Scientist: A lone phenylalanine sits among the helices that form our site on the target, a rubrerythrin diiron-binding domain-containing protein from a candidate division WOR-3 bacterium.

The target: MTTDSEILAGLRDAILTEHTGSSFYTIAAENTEDPKGREVFRMLAAEEDLHQRYLKKQYALIAGGRDPDPLAVSDTAALLEGDSPVFSTGIRDRIADAHREMTVLSVGLQLELNTISRYRELAERAGRPGLREFYDQLRTWEEGHARALERQSRLLREAYWDAAGFAPF

The starting minibinder: DEIEVKFEQFMKKLDPEQREELEREVERLLRNADSPEAEDQIFAIFLIAYRIFGPKNNKKAVKQVLKKLKKIAEDLEELDD

This is the structural model for those sequences.
């Protein structure tokens, strides 16, 4: 049986996890020269900040003896769309930036996969249907981030291959 | 294991005042997180900063990490208001 104390500890852990992601994307945005890449990292940081807000709301509800309140469908809309490229087409001319950006995308993907796993565990231990649904909603949202990062990593690798590695020798 | 070695190497390069301030903010965070995973999360923030900024600009990296740690501690402290 999951106690209110264990639920609140889980929410504190989730808030810390979201801060890790927000910190990464903020630092990545500050250190990315490509303007489209900067914009996307800022958008990812902003979505992690939204997750923090929603987690704090759940904390306050449960600490106040209230039932958890899952997100509305409109609240879970991701800022990023499917196949839109993250980095500008000009990144091919900056091969050194492509290497760094591939590293940043790889780290971001690892963080998202870790966050997905943590939300899965939190949902399993939630003990209340509304809280379980809330964590499942956040997990699904983070799965969208992972897909976007994985797709952008693929697009960047293809652009890098065209510029650097596909030329005949 | 490799992460802890890199973290310790990073800490040794800080001047004593920065190291003390960082240790205080980490302790503050650990008290407020109330989570066995909190130490790993804090290490992750440091390693992210280390990988992105590297040793070229350690003073700037430390300032950014301290800013983030203080913000996190404030958020966690405000949860129980």
């Amino acid at each position: 049986m999951t106690t209110d104390s264990e639920i609140l500890a889980g929410l504190r852990d989730a808030i810390l996890t979201e801060h890790t992601g927000s910190s990464f994307y903020t630092i990545a945005a500050e250190n990315t020269e490509d303007p489209k890449g900067r914009e996307v990292f800022r958008m990812l940081a902003a979505e992690e900040d939204l997750h923090q807000r929603y987690l704090k709301k759940q904390y306050a509800l449960i600490a106040g003896g209230r039932d958890p309140d899952p997100l509305a469908v409109s609240d879970t809309a991701a800022l990023l769309e499917g196949d839109s490229p993250v980095f500008s087409t000009g990144i091919r001319d900056r091969i050194a930036d492509a290497h760094r950006e591939m590293t940043v995308l790889s780290v971001g993907l690892q963080l998202e996969l870790n966050t997905i796993s943590r939300y899965r565990e939190l949902a399993e231990r939630a003990g209340r249907p509304g809280l379980r649904e809330f964590y499942d909603q956040l997990r699904t949202w983070e799965e969208g981030h992972a897909r976007a990062l994985e797709r952008q990593s693929r697009l960047l690798r293809e652009a890098y291959w065209d510029a650097a590695g596909f030329a005949p020798f | 294991d490799e992460i802890e070695v890199k973290f310790e190497q990073f800490m040794k390069k800080l001047d004593p005042e920065q190291r003390e301030e960082l240790e205080r903010e980490v302790e503050r965070l650990l008290r407020n997180a109330d989570s066995p995973e909190a130490e790993d999360q804090i290490f992750a923030i440091f390693l992210i900063a280390y990988r992105i900024f590297g040793p070229k600009n350690n003073k700037k990296a430390v300032k950014q990490v301290l800013k983030k740690l203080k913000k996190i501690a404030e958020d966690l402290e405000e949860l129980d208001d």

Colleague: All structures and outcomes here come from comparing computed interfaces, not from measurement. Changed residues are always the binder's, and the partners they touch are the target's.

Scientist: Say the first trial introduces I52L, F53W and D75S. Ile52 meets Phe24, both it and Phe53 touch Ile27 and Asn31, and Asp75 bonds to His19 and Lys56. Gain, loss or no real change?

Colleague: No real change is predicted, so we keep the starting design. The binder shifts: Leu52 trades Phe24 for Arg100, Trp53 hydrogen-bonds to Asn31, and Ser75 holds only Lys56. Gains and losses may cancel.

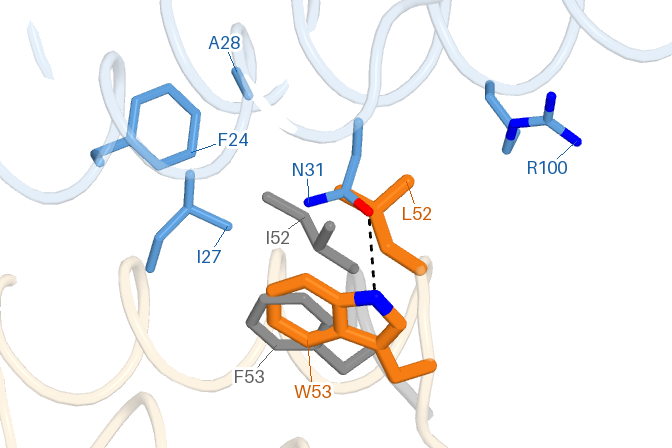
I52L and F53W near target Phe24, Ile27 and Asn31, with old side chains gray, new ones orange and target residues blue. Here and below, any dashes link polar atoms that lie close in one sampled model; the description keeps to bonds found in a majority of the models.

Scientist: Do A33I, E37Y and L76Y weaken or strengthen the grip? Ala33 grazes Arg12 and Leu16, Glu37 lies by Asp13 and Arg118, and Leu76 meets Arg12 and Ile15.

Colleague: They weaken the predicted grip. Tyr37 removes a like-charge pairing with Asp13, but Tyr76 may crowd its neighbours: binder Leu79 loses Arg12, and binder Asp80 its hydrogen bond to Tyr59.

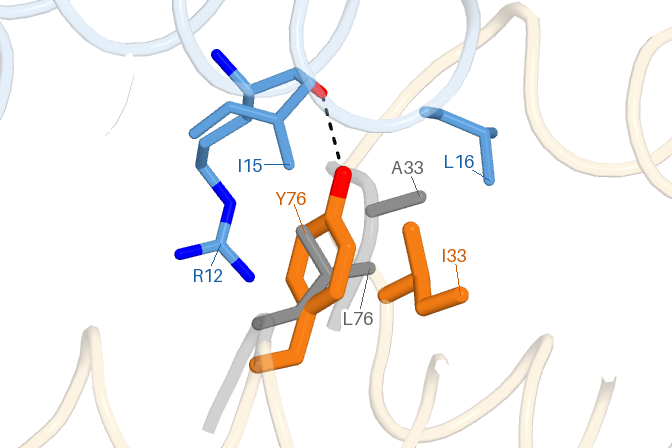
L76Y and A33I beside target Arg12, Ile15 and Leu16.

Scientist: Which way does affinity move with L29M, S35D, I45R and D80F? Leu29 skims Leu16, Ser35 hydrogen-bonds to Asp13, Ile45 rests on Thr20, and Asp80 bonds to Arg12 and Tyr59.

Colleague: Sharply downward in the prediction, with no reliable placement of the binder. Plausibly Asp35 repels Asp13, Arg45 buries a charge, and Phe80 forfeits a salt bridge.

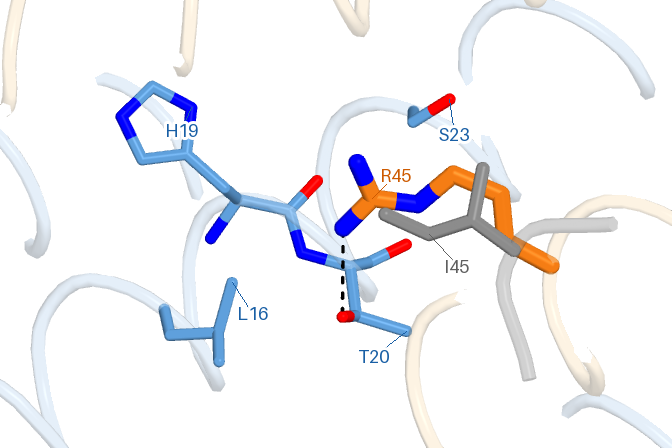
I45R with target Leu16, His19 and Thr20.

Scientist: How do D34A, K56Q and L76M affect the favourability of binding? Asp34 brushes Ala9 and Arg12, binder Lys56 has no lasting partner, and Leu76 meets Arg12 and Ile15.

Colleague: Predicted favourability goes up, making this the current lead. Ala34 settles against Asp13 with a backbone hydrogen bond, Met76 also reaches Leu16, and Gln56 stays unengaged. Flexible methionine and one less acid near Asp13 could both help.

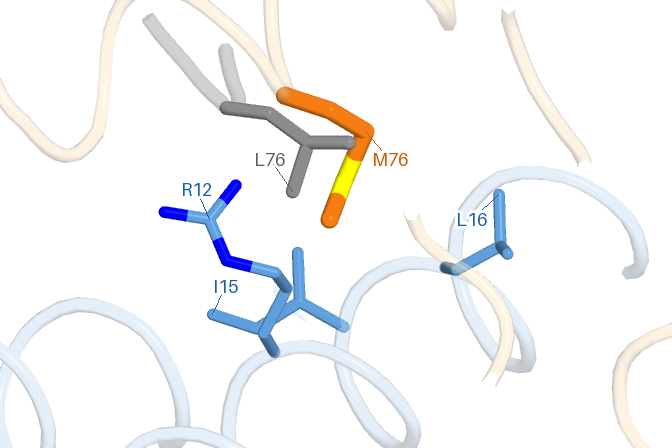
L76M with target Arg12, Ile15 and Leu16.

Scientist: Suppose we add L30E, S35P, A38P and Q41E. Leu30 is unengaged, Ser35 bonds to Asp13, Ala38 skims it, and Gln41 touches Thr17, Leu111 and Thr115. Gain or loss?

Colleague: A large predicted loss. The binder shifts, with Glu41 bonding to Asn114 and Pro35 leaving Asp13. Proline lacks both serine's hydroxyl and a backbone NH, which may unseat this loop.

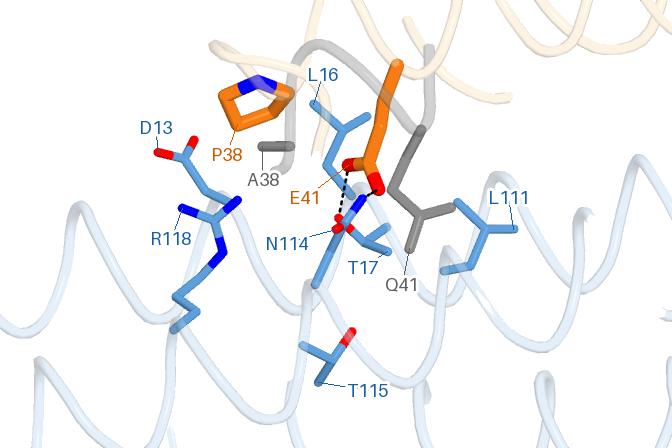
Q41E and A38P near target Asp13, Leu111 and Asn114.

Scientist: Is the grip weaker or stronger with E37D, I72V, D75Q and M76L? Glu37 touches Asn114 and Arg118, Ile72 and Asp75 meet His19, and Met76 spans Arg12, Ile15 and Leu16.

Colleague: Much weaker, as modelled. Asp37 pairs with Arg118 but approaches Asp13, Val72 trades Thr20 for Leu16, Gln75 loses the His19 hydrogen bond, and Leu76 loses Leu16. Several small costs may add up.

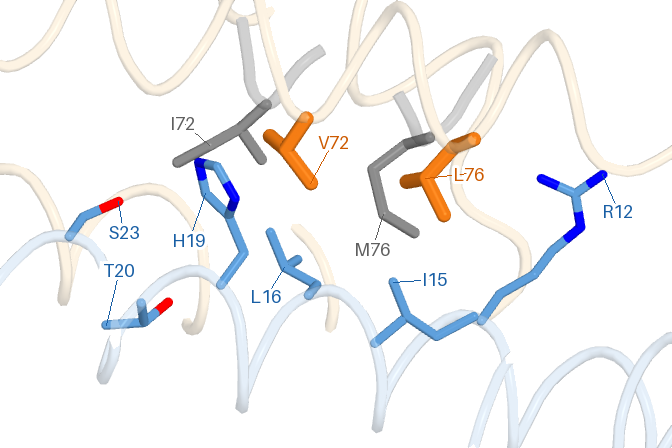
M76L and I72V near target Ile15, Leu16 and His19.

Scientist: Where does affinity go with A38E, I48A and D75L? Ala38 grazes Asp13, Ile48 lies against Phe24 and Val104, and Asp75 hydrogen-bonds to His19.

Colleague: Predicted affinity falls steeply, and no dependable complex emerges. Glu38 could repel Asp13, and Leu75 cannot hydrogen-bond to His19, though neither effect is isolated.

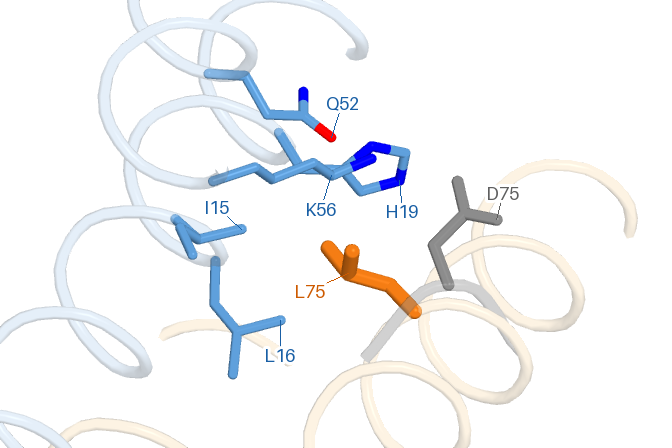
D75L with target His19, Gln52 and Lys56.

Scientist: What about favourability with I48A, A49L and K68R? Ile48 still meets Phe24 and Val104, Ala49 has no regular partner, and Lys68 lies along Ser23 and Ile27.

Colleague: It rises greatly in the prediction, and this becomes the current lead. Leu49 covers Phe24 and Ile27, Arg68 hydrogen-bonds to Ser22 and Ser23, and binder Ile45 gains Phe24 and Leu111. Shrinking position 48 may let its neighbours settle closer, so I48A is not necessarily what hurt the previous trial.

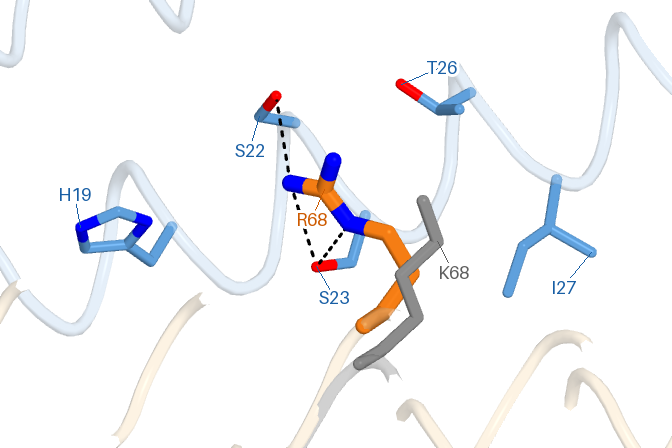
K68R with target Ser22, Ser23 and Ile27.

Scientist: Say we make F46Y, F53H and M76F. Phe46 touches Ser23, Phe53 spans Ile27, Ala28, Asn31 and Val104, and Met76 covers Arg12, Ile15 and Leu16. Gain or loss?

Colleague: A heavy computed loss. Phe76 keeps those partners, but Tyr46 disengages, His53 hardly reaches the target, and binder Ile45 and Leu49 leave Phe24. More polar rings probably suit this greasy patch poorly.

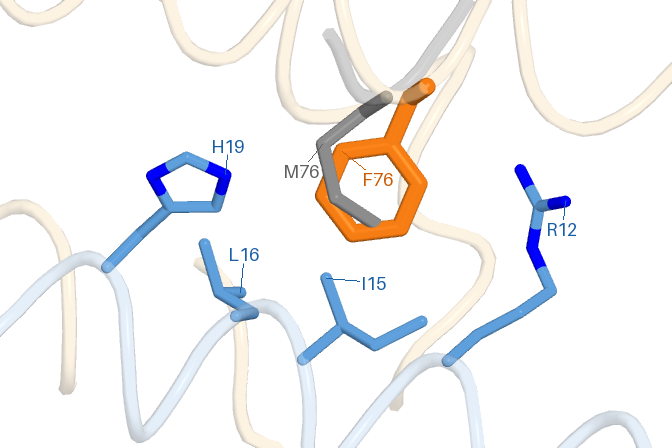
M76F with target Arg12, Ile15 and Leu16.

Scientist: Do I52M, V65I and D80G loosen or tighten the grip? Ile52 meets Thr103 and Val104, Val65 skims Ile27, and Asp80 bonds to Arg12 and Tyr59.

Colleague: They loosen it, by prediction. Met52 adds Phe24 and Ile65 remains marginal, while Gly80 gives up the salt bridge and hydrogen bond, the likeliest cost.

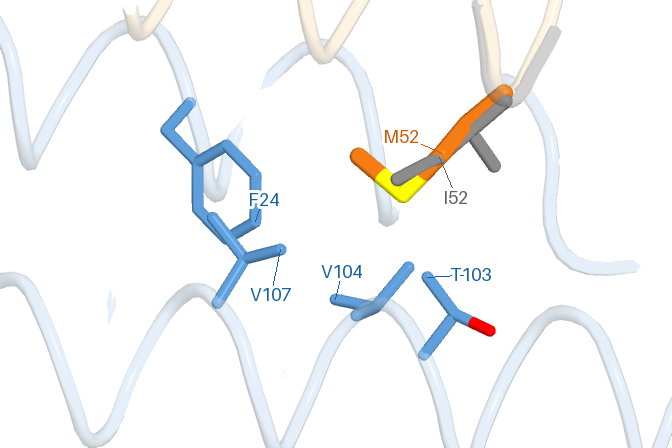
I52M with target Phe24, Thr103 and Val104.

Scientist: Which direction does affinity take with S35I, I45A, L49A and R51K? Ser35 bonds to Asp13, Ile45 and Leu49 cover Phe24, and Arg51 is unengaged.

Colleague: Far downward, as computed. Lys51 reaches Thr103, but Ile35 touches Asp13 without hydrogen bonds, and both alanines lose Phe24. That probably hollows out the hydrophobic centre.

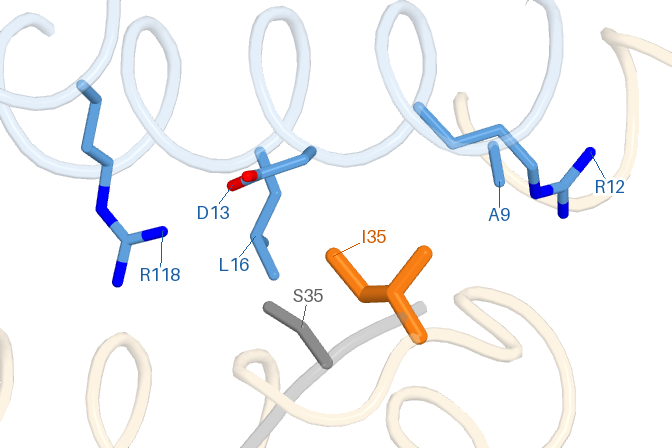
S35I near target Arg12 and Asp13.

Scientist: How does favourability respond to E39L, Q41D, I42A and K71I? Glu39 and Lys71 lack stable partners, Gln41 brushes Thr17, Thr20, Leu111 and Thr115, and Ile42 touches Leu16.

Colleague: It goes up in the prediction, and all four changes enter the current lead. Leu39 takes over Leu16, Ala42 meets Thr20, Asp41 forms a salt bridge with Arg118, and Ile71 grazes His19. Adding a charge pair while keeping Leu16 covered may explain it.

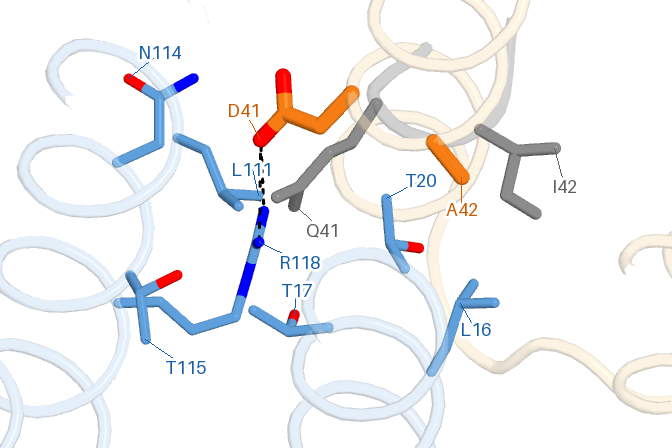
Q41D and I42A near target Leu16, Thr20 and Arg118.

Scientist: Suppose we introduce N32G, L49I and R68Y. Asn32 makes a backbone hydrogen bond with Arg12, Leu49 covers Phe24 and Ile27, and Arg68 bonds to Ser22 and Ser23. Gain or loss?

Colleague: No real change is expected, so the current lead stands. Gly32 loses its bond and Ile49 keeps both partners. Tyr68 lies along Ser23, Thr26 and Ile27 and hydrogen-bonds to Glu30, perhaps replacing the serine bonds.

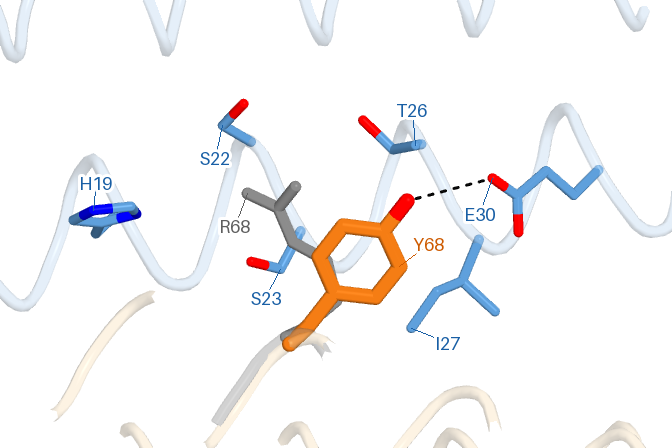
R68Y with target Ser23, Thr26 and Glu30.

Scientist: Do I52T, R68F and M76H weaken or strengthen the grip? Ile52 meets Arg100, Thr103 and Val104, Arg68 bonds to the serines, and Met76 covers Arg12, Ile15 and Leu16.

Colleague: They severely weaken the modelled grip, leaving the binder's position uncertain. Phe68 lacks tyrosine's hydroxyl, while Thr52 and His76 bring polarity to largely nonpolar contacts. Any could contribute.

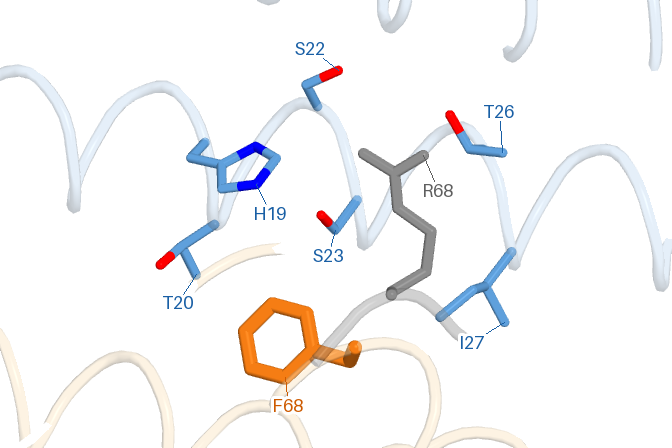
R68F with target Ser22, Ser23 and Ile27.

Scientist: Which way does affinity go with A33L, F46Q, L49V and Q64L? Ala33 skims Leu16, Phe46 touches Ser23, Leu49 covers Phe24 and Ile27, and Gln64 hydrogen-bonds to Glu30 and Asn31.

Colleague: Steeply down, by prediction. Leu33 gains Leu16 and Val49 keeps its partners, but Gln46 withdraws and Leu64 disengages. Binder Lys60 also loses Glu30, suggesting this edge needs polar partners.

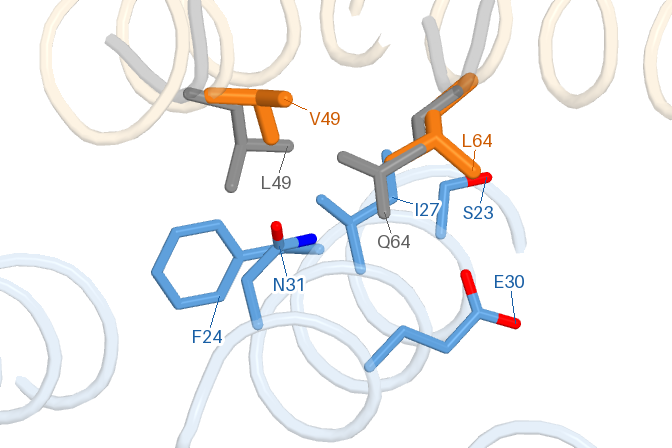
L49V and Q64L near target Phe24, Glu30 and Asn31.

Scientist: And favourability with L49M, R68I and D75Q? Leu49 covers Phe24 and Ile27, Arg68 bonds to the serines, and Asp75 to His19 and Lys56.

Colleague: Predicted favourability goes down. Met49 keeps its partners, but Ile68 loses the serine bonds, and Gln75 keeps only a hydrogen bond to Lys56, without the salt bridge. Nonpolar contact apparently cannot make up the difference.

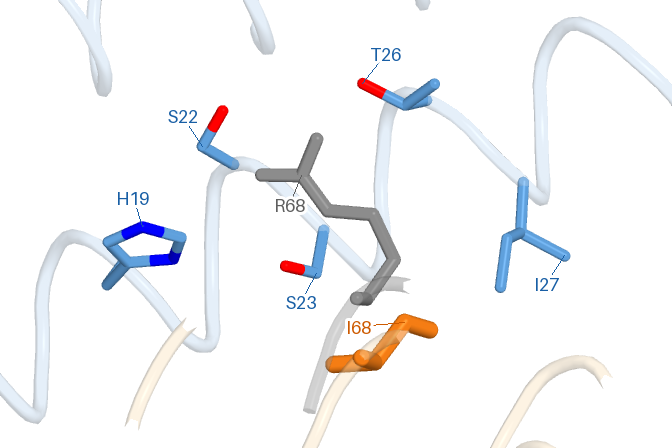
R68I with target Ser22, Ser23 and Ile27.

Scientist: Which design is best overall?

Colleague: The current lead, which carries D34A, K56Q, L76M, I48A, A49L, K68R, E39L, Q41D, I42A and K71I. It is predicted to bind far better than the starting design, with a confidently modelled interface.

Its sequence: DEIEVKFEQFMKKLDPEQREELEREVERLLRNAASPEALDDAFAIFLALYRIFGPQNNKKAVKQVLKRLKIIAEDMEELDD

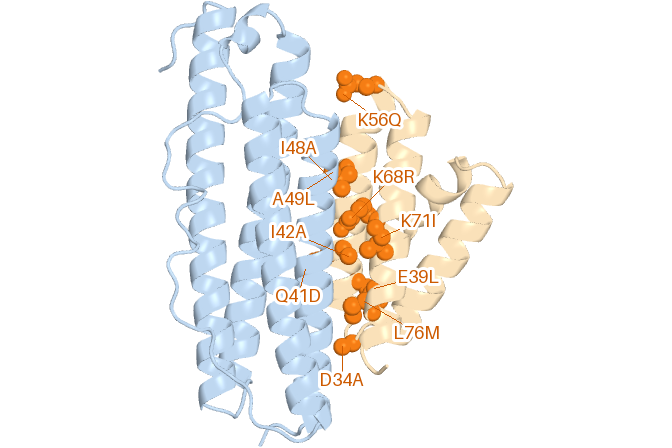
The final complex, with the target pale blue, the binder pale orange and changed side chains as orange spheres.

Scientist: So what does this target want?

Colleague: The changes came in groups, so individual credit is inferred. The predictions favour a hydrophobic centre, with binder Ile45, Leu49, Ile52 and Phe53 covering target Phe24, Ile27, Val104 and Leu111, beside a small Ala48. Binder Leu39 and Met76 suit the patch around target Leu16.

Around these, they favour matched polar partners from the binder: Ser35 for Asp13, Asp41 for Arg118, Gln64 for Glu30 and Asn31, Asp75 for His19 and Lys56, and Asp80 for Arg12 and Tyr59. Position 68 seems to need a long side chain that can hydrogen-bond, such as arginine or perhaps tyrosine. They argue against acids crowding target Asp13, rings at binder position 76, small or polar replacements for the central hydrophobic residues, and stripping hydrogen bonds from the rim.